A binder for this site has to handle mixed chemistry: acidic and basic side chains lie among histidines, methionines and small residues, many of them in loops. The target is an AraC-type arabinose-binding/dimerisation domain-containing protein from an Alphaproteobacteria bacterium, and the binder is an antibody Fv. Every structure and outcome here comes from computation, and no affinity has been measured.

Target sequence: MERAAFEARVREQGFDEIVERAMPANEVNAMHAHDFDAQILIVAGQMTMRREFGEHVFHTGEICEITAGTLHEERAGPLGATYVAGRRRRIMAAQ

Starting design: VH: EVKLLESGGGLVKPGGSLKLSCTASGISISGVSMSWVRQIPEKRLEWVASISDEGDIDYPDSVAGRFTISRDNVRNILYLQMSSLRSEDTALYYCARGIHLLYWGQGTLVTVSS VL: DIVMTQAAFSNPVTLGTSASISCRSTKSVVDRDGVTHLYWYLQKPGQSPQLLIYQLSKLLSGVPNRFSSSGSGTDFTLRISRVEAEDVGVYYCAQLFEKPDTFGGGTKLEIK

Structure prediction before any mutation:
């Protein structure tokens, strides 16, 4: 998917925070979770996403979806990974 | 091997200051929430500071205005600057990684005593 | 502040039998999406706390499935089937729903 089309699409879906990150070759962001939902477009390189029951490799042009609170680990490929993420924070307000 | 290692604890007089460090190895602190949690010896756990991946900071009232959390993502170090220390701040101080507090260090002991 | 309450001791248990540890919060820890922000940590003798269960009932990878957790928005139970010697320690519940994050006082599991 083209980057501009991706950004437009995720904004329409309520992912109003758009961030870009570049991961150096083989960088690992060890098991963690966020308090936001994310849709992540790989713009360059590849990224391996490991979740509770398996791992998936995402190449340039592919989209990864992660819900808030989901434990995951990210690993950049041998040439690194660049991605654009749309983020949508969940409401944590007390009942 | 993933490791969080706290340091900088020690004996300090009431009203004094101390800066704690948490050095991460085998794991990056970049892009995740980090927290300090203290344990009063053989008793309860108390959360004392958090800093989000975006730099949003929270403290409980018990330490607000006296403690400052900060992070150096390049050096992979979390800090806790403590000032105006009181005897009730005596505890083992842990750093913890992530919004679920998944990885914990071994702790560094802070003793505030005359 | 949300207060988390636990009894300081469980009844001592015989190896291979079941144990239950209760936790109660003064306020619901369920968010608007129905996620319950209740956590269980184990502190074994001489060690730092370790996460067992997150978001009420999700078992951390590597934790034996003889551990389980259930509850309502304010009343929670950790269950350990077929208790083993390695299960000895202090079990803390925690809410990570609203600041300040708060922990229960811990429940010590003892073997007969």
């Amino acid at each position: 998917m083209e980057r501009a089309a991706f950004e437009a699409r995720v904004r329409e879906q309520g992912f109003d925070e758009i961030v870009e990150r570049a991961m150096p070759a083989n960088e690992v962001n060890a098991m963690h979770a966020h308090d936001f939902d994310a849709q992540i477009l790989i713009v360059a390189g590849q990224m391996t996403m490991r979740r509770e029951f398996g791992e998936h490799v995402f190449h340039t042009g592919e989209i990864c979806e992660i819900t808030a609170g989901t434990l995951h680990e990210e690993r950049a490929g041998p040439l690194g990974a660049t991605y654009v993420a749309g983020r949508r924070r969940r409401i944590m307000a007390a009942q | 091997e993933v490791k969080l290692l706290e340091s900088g604890g020690g004996l300090v007089k009431p009203g004094g200051s101390l800066k704690l460090s948490c050095t991460a190895s085998g794991i990056s602190i970049s892009g995740v929430s980090m927290s300090w949690v203290r344990q009063i010896p053989e008793k309860r756990l108390e959360w004392v500071a958090s800093i989000s991946d975006e730099g949003d900071i929270d403290y409980p009232d018990s330490v607000a205005g006296r403690f400052t959390i900060s992070r150096d993502n390049v050096r992979n170090i979390l800090y806790l600057q403590m000032s105006s220390l009181r005897s009730e701040d005596t505890a083992l101080y842990y750093c913890a990684r992530g919004i679920h507090l998944l990885y914990w260090g071994q702790g560094t002991l802070v003793t505030v005593s005359s | 502040d949300i207060v988390m309450t636990q009894a300081a001791f469980s009844n001592p248990v015989t190896l291979g039998t079941s144990a239950s540890i209760s936790c109660r919060s003064t306020k619901s820890v369920v968010d608007r999406d129905g996620v319950t922000h209740l956590y269980w940590y184990l502190q074994k003798p001489g060690q730092s706390p370790q996460l067992l269960i997150y978001q009420l009932s999700k078992l951390l990878s590597g934790v034996p499935n003889r551990f389980s957790s259930s509850g309502s928005g304010t009343d929670f139970t950790l269950r350990i089937s077929r208790v083993e010697a390695e299960d000895v320690g202090v079990y803390y519940c925690a809410q990570l729903f609203e600041k300040p994050d708060t922990f229960g006082g811990g429940t010590k599991l003892e073997i007969k």

Numbering runs sequentially along each chain rather than following an antibody scheme. Binder residues carry VH or VL, and unlabelled residues belong to the target. The parent sequence is the best design so far.

The first mutant changes VH Ile99 to His in CDR-H3. The starting design has no reliable pose, so the isoleucine's contacts are unknown. With this replacement, predicted affinity rises, and the mutant becomes the parent sequence. VH His99 forms a backbone-to-backbone hydrogen bond with Ala33 and rests against His34 and Asp35. A polar ring probably suits these neighbours better than a branched hydrocarbon.

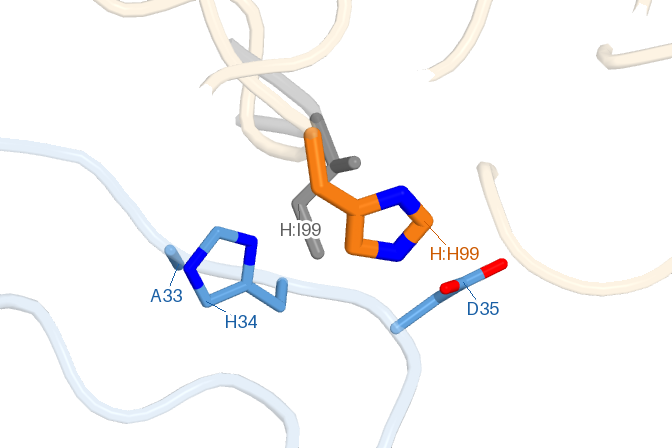
VH Ile99 to His near Ala33, His34 and Asp35, with the old side chain gray, the new one orange and target residues blue. Dashes in these pictures mark polar contacts in a single prediction; the text goes by what most predictions agree on, which may be fewer bonds.

VH Val32 to Ile alters a CDR-H1 residue that packs against His32. Should it be adopted, the target is expected to be held far more weakly. No dependable pose remains, suggesting little room for the added carbon.

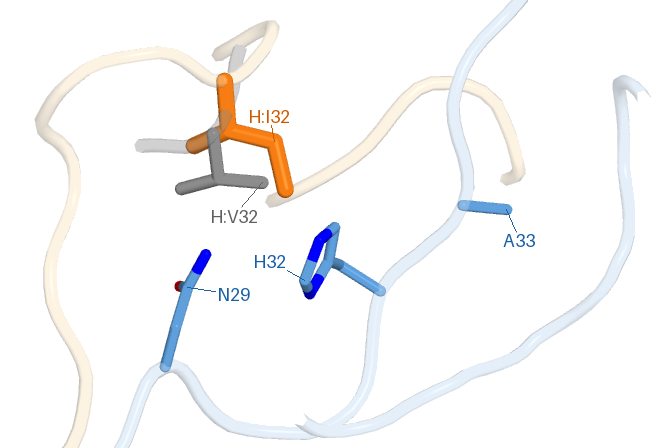
VH Val32 to Ile near Asn29, His32 and Ala33.

VL Leu60 to Trp falls in CDR-L2, where the leucine grazes Leu71. This mutant shows reduced predicted binding. Its placement becomes uncertain, perhaps because the bulky indole crowds the edge of the interface.

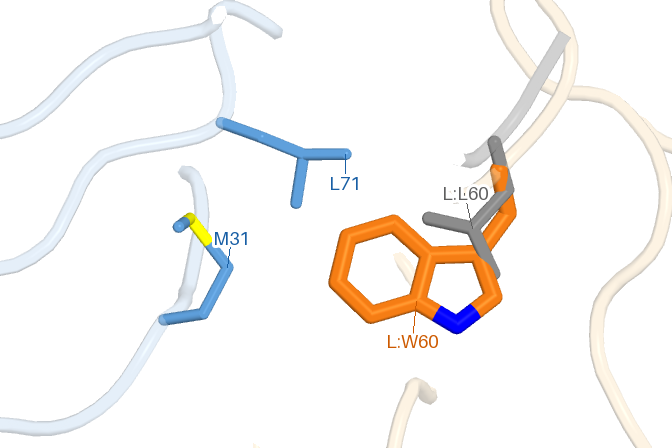
VL Leu60 to Trp near Met31 and Leu71.

VH Asp53 to Asn changes a CDR-H2 residue that forms a salt bridge with Arg87. When you put it into the binder, predicted affinity falls sharply, and the model cannot settle on a pose. Asparagine keeps nearly the same shape, so the lost negative charge is the likely cause.

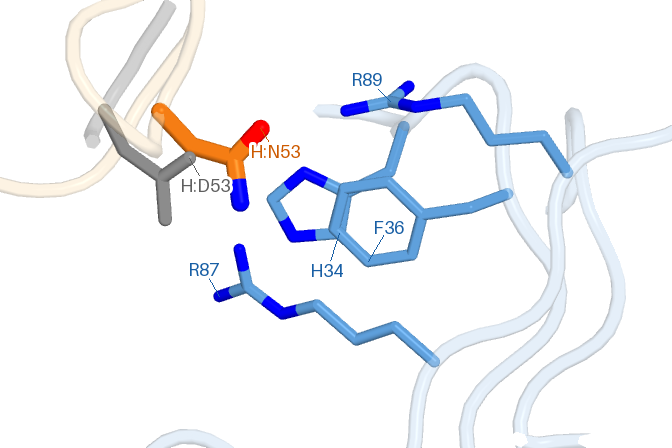
VH Asp53 to Asn, laid onto the parent's pose, near His34, Phe36, Arg87 and Arg89.

VH Gly31 to Ser adds a side chain where the CDR-H1 backbone hydrogen-bonds to Asn29. Should it be adopted, a weaker hold is predicted. The pose is no longer reliable, and the loop may need glycine's small size or conformational freedom.

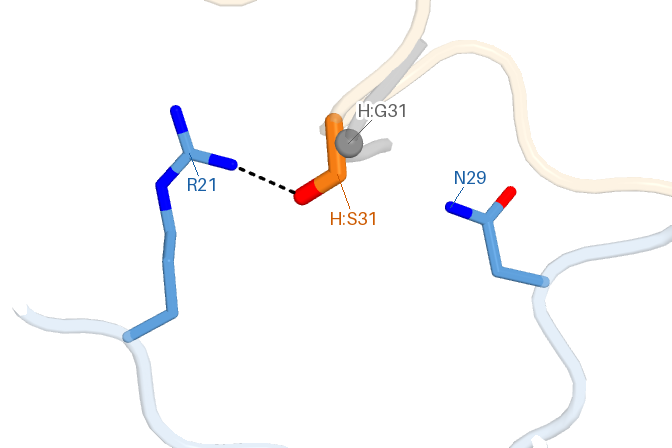
VH Gly31 to Ser near Arg21 and Asn29.

VH Gly98 to Asp replaces a CDR-H3 residue that only brushes Ala33. The mutant shows greatly improved predicted binding and becomes the parent sequence. VH Asp98 packs against His32 and hydrogen-bonds to the backbone of Ala33, while VL Gln55 loses its packing on Gly69. The aspartate seems to fill unused space with a group that can satisfy exposed backbone.

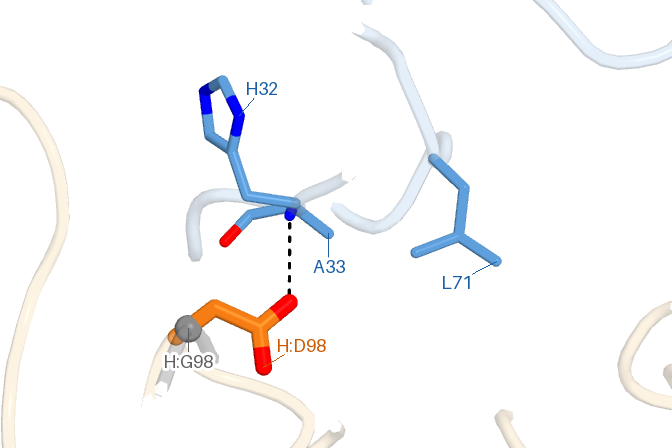
VH Gly98 to Asp near His32, Ala33 and Leu71.

The next mutant combines VH Ser28 to Pro, VH Asp56 to Asn, VL Val35 to Gly and VL Leu60 to Ile. VH Ser28 grazes Val28 and Asn29, VH Asp56 sits near the like-charged Glu17, VL Val35 brushes Arg90, and VL Leu60 brushes Leu71. Together, the replacements lower predicted affinity steeply and leave no trustworthy pose. Proline or glycine could disturb a loop, outweighing any relief of repulsion, but no single replacement can be blamed.

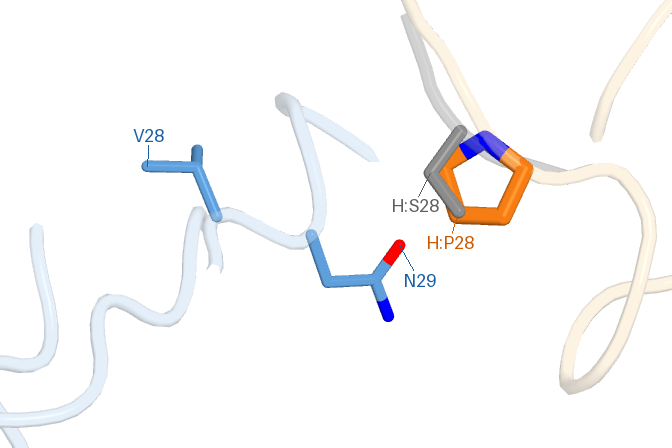
VH Ser28 to Pro near Val28 and Asn29.

VL Arg32 to Ser shortens a CDR-L1 residue that packs against Ile91 and shares a backbone hydrogen bond with it. Should it be adopted, the target is predicted to be held more weakly, so the arginine stays. Serine keeps the backbone pairing and adds a hydrogen bond to the Ile91 backbone, and VL Gln55 regains Gly69. In this parent, those gains may not repay the lost arginine packing.

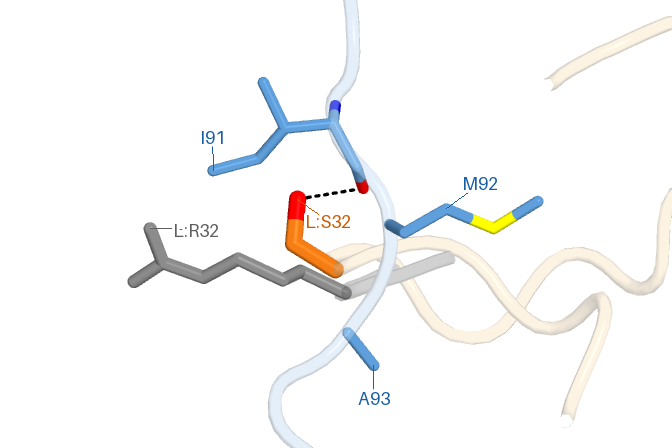
VL Arg32 to Ser near Ile91, Met92 and Ala93.

Another mutant brings together VH Ser28 to Arg, VH Asp53 to Ser, VH Arg97 to Ile and VL Phe97 to Leu. VH Ser28 skims Val28 and Asn29, and VH Asp53 forms salt bridges with Arg21 and Arg87. VH Arg97 hydrogen-bonds to Asn29 and the backbone of Ala30 and Met31, while VL Phe97 lies against Met92. The mutant shows much poorer predicted binding.

The pose shifts: VH Arg28 pairs with Glu27, VH Ser53 merely grazes Phe36, VH Ile97 has no stable contact, and VL Leu97 meets Ala94. Elsewhere, VH Asp56 gains a salt bridge with Arg89, and VH Glu54 loses Val19 and Arg21. The new contacts apparently cannot replace the old polar network, though the individual effects are inseparable.

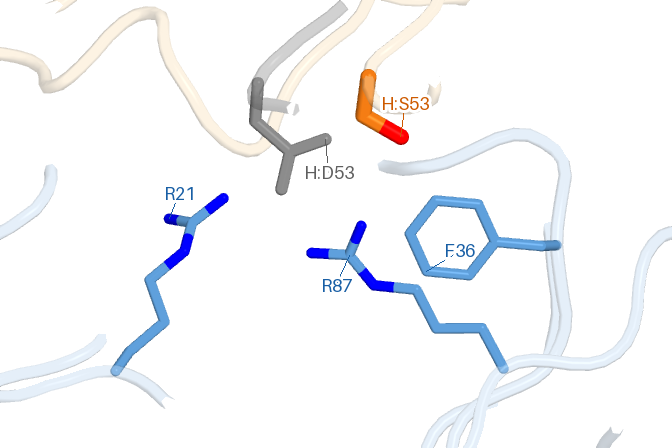
VH Asp53 to Ser near Arg21, Phe36 and Arg87.

Next come VH Ser33 to Lys, VH Glu54 to Leu, VL Asp33 to Asn and VL His37 to Trp. VH Ser33 and VL His37 make no steady contact. VH Glu54 packs against Val19 and pairs with Arg21, and VL Asp33 pairs with Arg90 but lies near the like-charged Asp37. When you put these into the binder, predicted affinity rises, and all four are carried forward.

VH Lys33 forms a salt bridge with Asp35, VH Leu54 packs against Glu17 and Val19, and VL Asn33 rests on Arg90. VL Trp37 covers Ala68 and Gly69, and VL Gln55 returns to Gly69. Broader packing and less repulsion plausibly offset the surrendered salt bridges, but the credit belongs to the set.

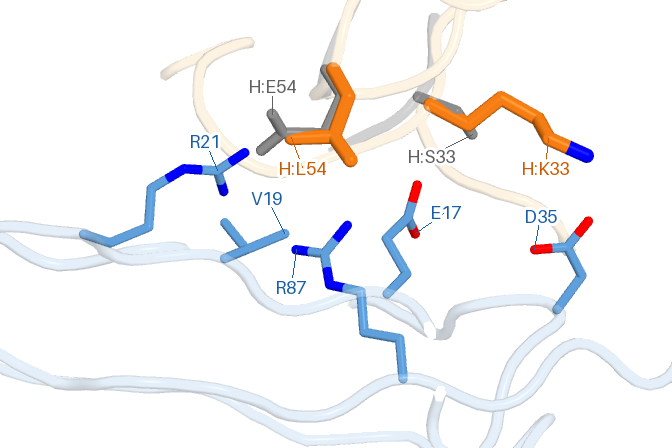
VH Glu54 to Leu and VH Ser33 to Lys near Glu17, Val19, Arg21, Asp35 and Arg87.

The following mutant carries VH Lys33 to Asp, VH Asp98 to Leu, VL Val35 to Asp and VL Tyr54 to Ser. In the parent, VH Lys33 pairs with Asp35, VH Asp98 engages His32 and Ala33, VL Val35 grazes Arg90, and the framework residue VL Tyr54 packs against Leu71. Should these be adopted, a far weaker hold is expected. No credible pose emerges. Charge reversal beside Asp35, a lost hydrogen bond and lost aromatic packing could each contribute.

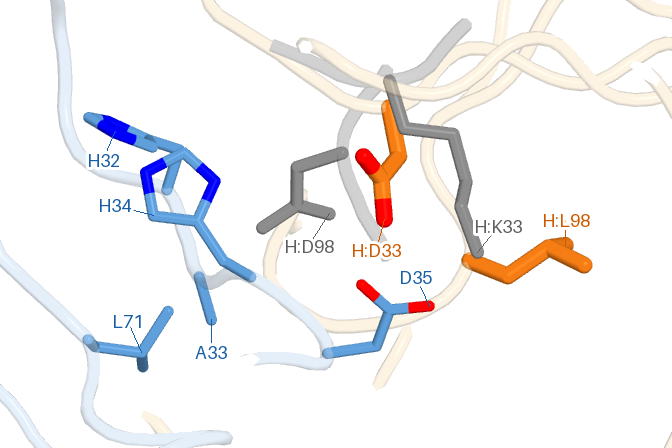
VH Asp98 to Leu and VH Lys33 to Asp, laid onto the parent's pose, near His32, Ala33, His34, Asp35 and Leu71.

VL Arg32 to Ser is tried on the current parent, where the arginine has no steady target contact. The mutant shows improved predicted binding and becomes the parent sequence. VL Ser32 restores the backbone pairing with Ile91. Unlike before, there is no arginine packing to lose, which probably explains the opposite result.

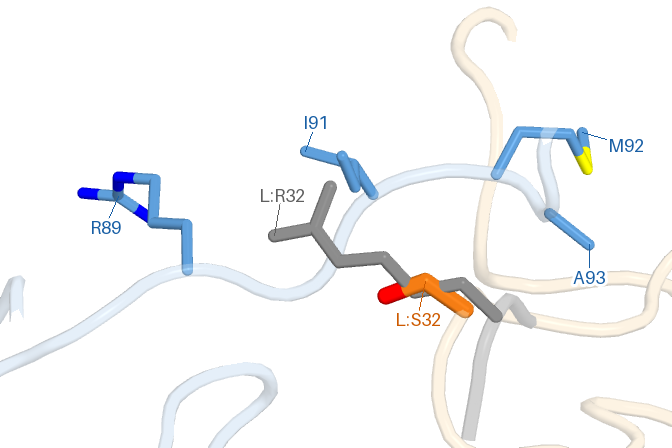
VL Arg32 to Ser near Arg89, Ile91, Met92 and Ala93.

VH Ser52 to Asp changes a CDR-H2 residue with no lasting target contact. When you put it into the binder, predicted affinity stays about level, and the parent is kept. VH Asp52 forms a salt bridge with Arg89, VH Lys33 recovers its pairing with Asp35, and VH Asp53 packs against Arg21. The cost of stripping water from these charges may cancel their benefit.

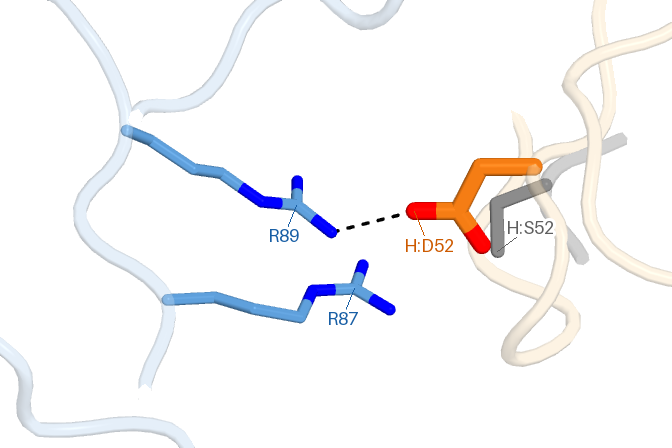
VH Ser52 to Asp near Arg87 and Arg89.

VL Lys99 to Asn alters a CDR-L3 residue that makes no persistent target contact. Should it be adopted, the target is predicted to be held far more weakly. The asparagine has no steady contact either, so the contacts do not explain this loss.

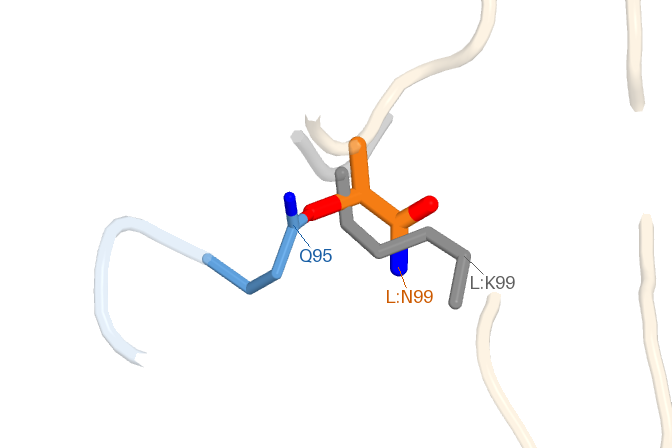
VL Lys99 to Asn, shown with Gln95.

VL Asn33 to Tyr enlarges a residue that packs against Arg90. The mutant shows essentially unchanged predicted binding and is not carried forward. Tyrosine keeps that packing and hydrogen-bonds to Arg88, a bond that may be worth little in competition with water.

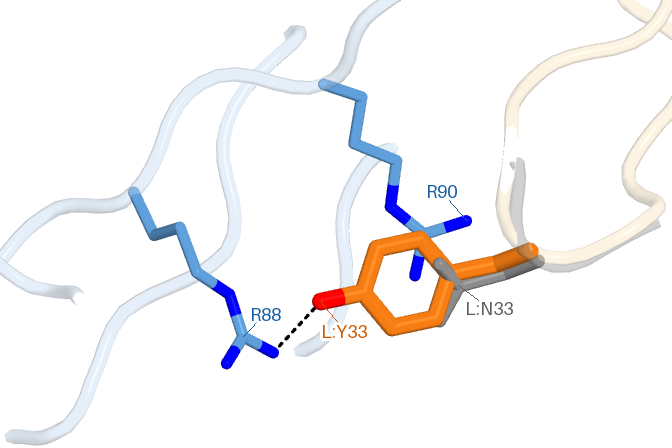
VL Asn33 to Tyr near Arg88 and Arg90.

The best design carries VH Lys33, Leu54, Asp98 and His99, together with VL Ser32, Asn33 and Trp37. It has a confidently modelled interface and far better predicted binding than the start.

Final design: VH: EVKLLESGGGLVKPGGSLKLSCTASGISISGVKMSWVRQIPEKRLEWVASISDLGDIDYPDSVAGRFTISRDNVRNILYLQMSSLRSEDTALYYCARDHHLLYWGQGTLVTVSS VL: DIVMTQAAFSNPVTLGTSASISCRSTKSVVDSNGVTWLYWYLQKPGQSPQLLIYQLSKLLSGVPNRFSSSGSGTDFTLRISRVEAEDVGVYYCAQLFEKPDTFGGGTKLEIK

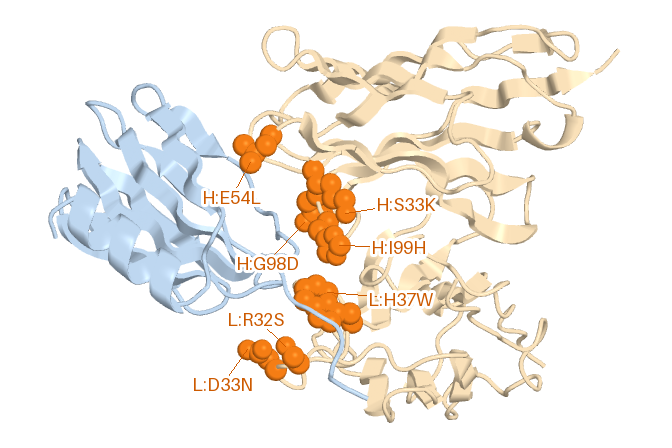
The whole final complex, with the target pale blue, the binder pale orange and side chains that differ from the start as orange spheres.

The predictions favor polar CDR-H3 side chains along the loop from Asn29 to Asp35: VH Arg97, Asp98 and His99 combine hydrogen bonding, largely to backbone, with close packing. Nearby, they favor glycine at VH 31, valine at VH 32, and an acid at VH 53 facing Arg87.

Around this core, the favored design sets VH Leu54 against Val19, and VH His100, VL Trp37 and VL Tyr54 across Ala68, Gly69 and Leu71. CDR-L1 pairs its backbone with Ile91 and Ala93, with serine preferred at VL 32 in this setting. VL Asp31 supplies a charge for Arg90, and VL Phe97 an aromatic face for Arg90, Ile91 and Met92.

The predictions argue against added bulk at VH 31, VH 32 or VL 60, against neutralising VH Asp53, and against asparagine in place of VL Lys99. Extra polar contacts to Arg88 or Arg89 bring no clear predicted gain.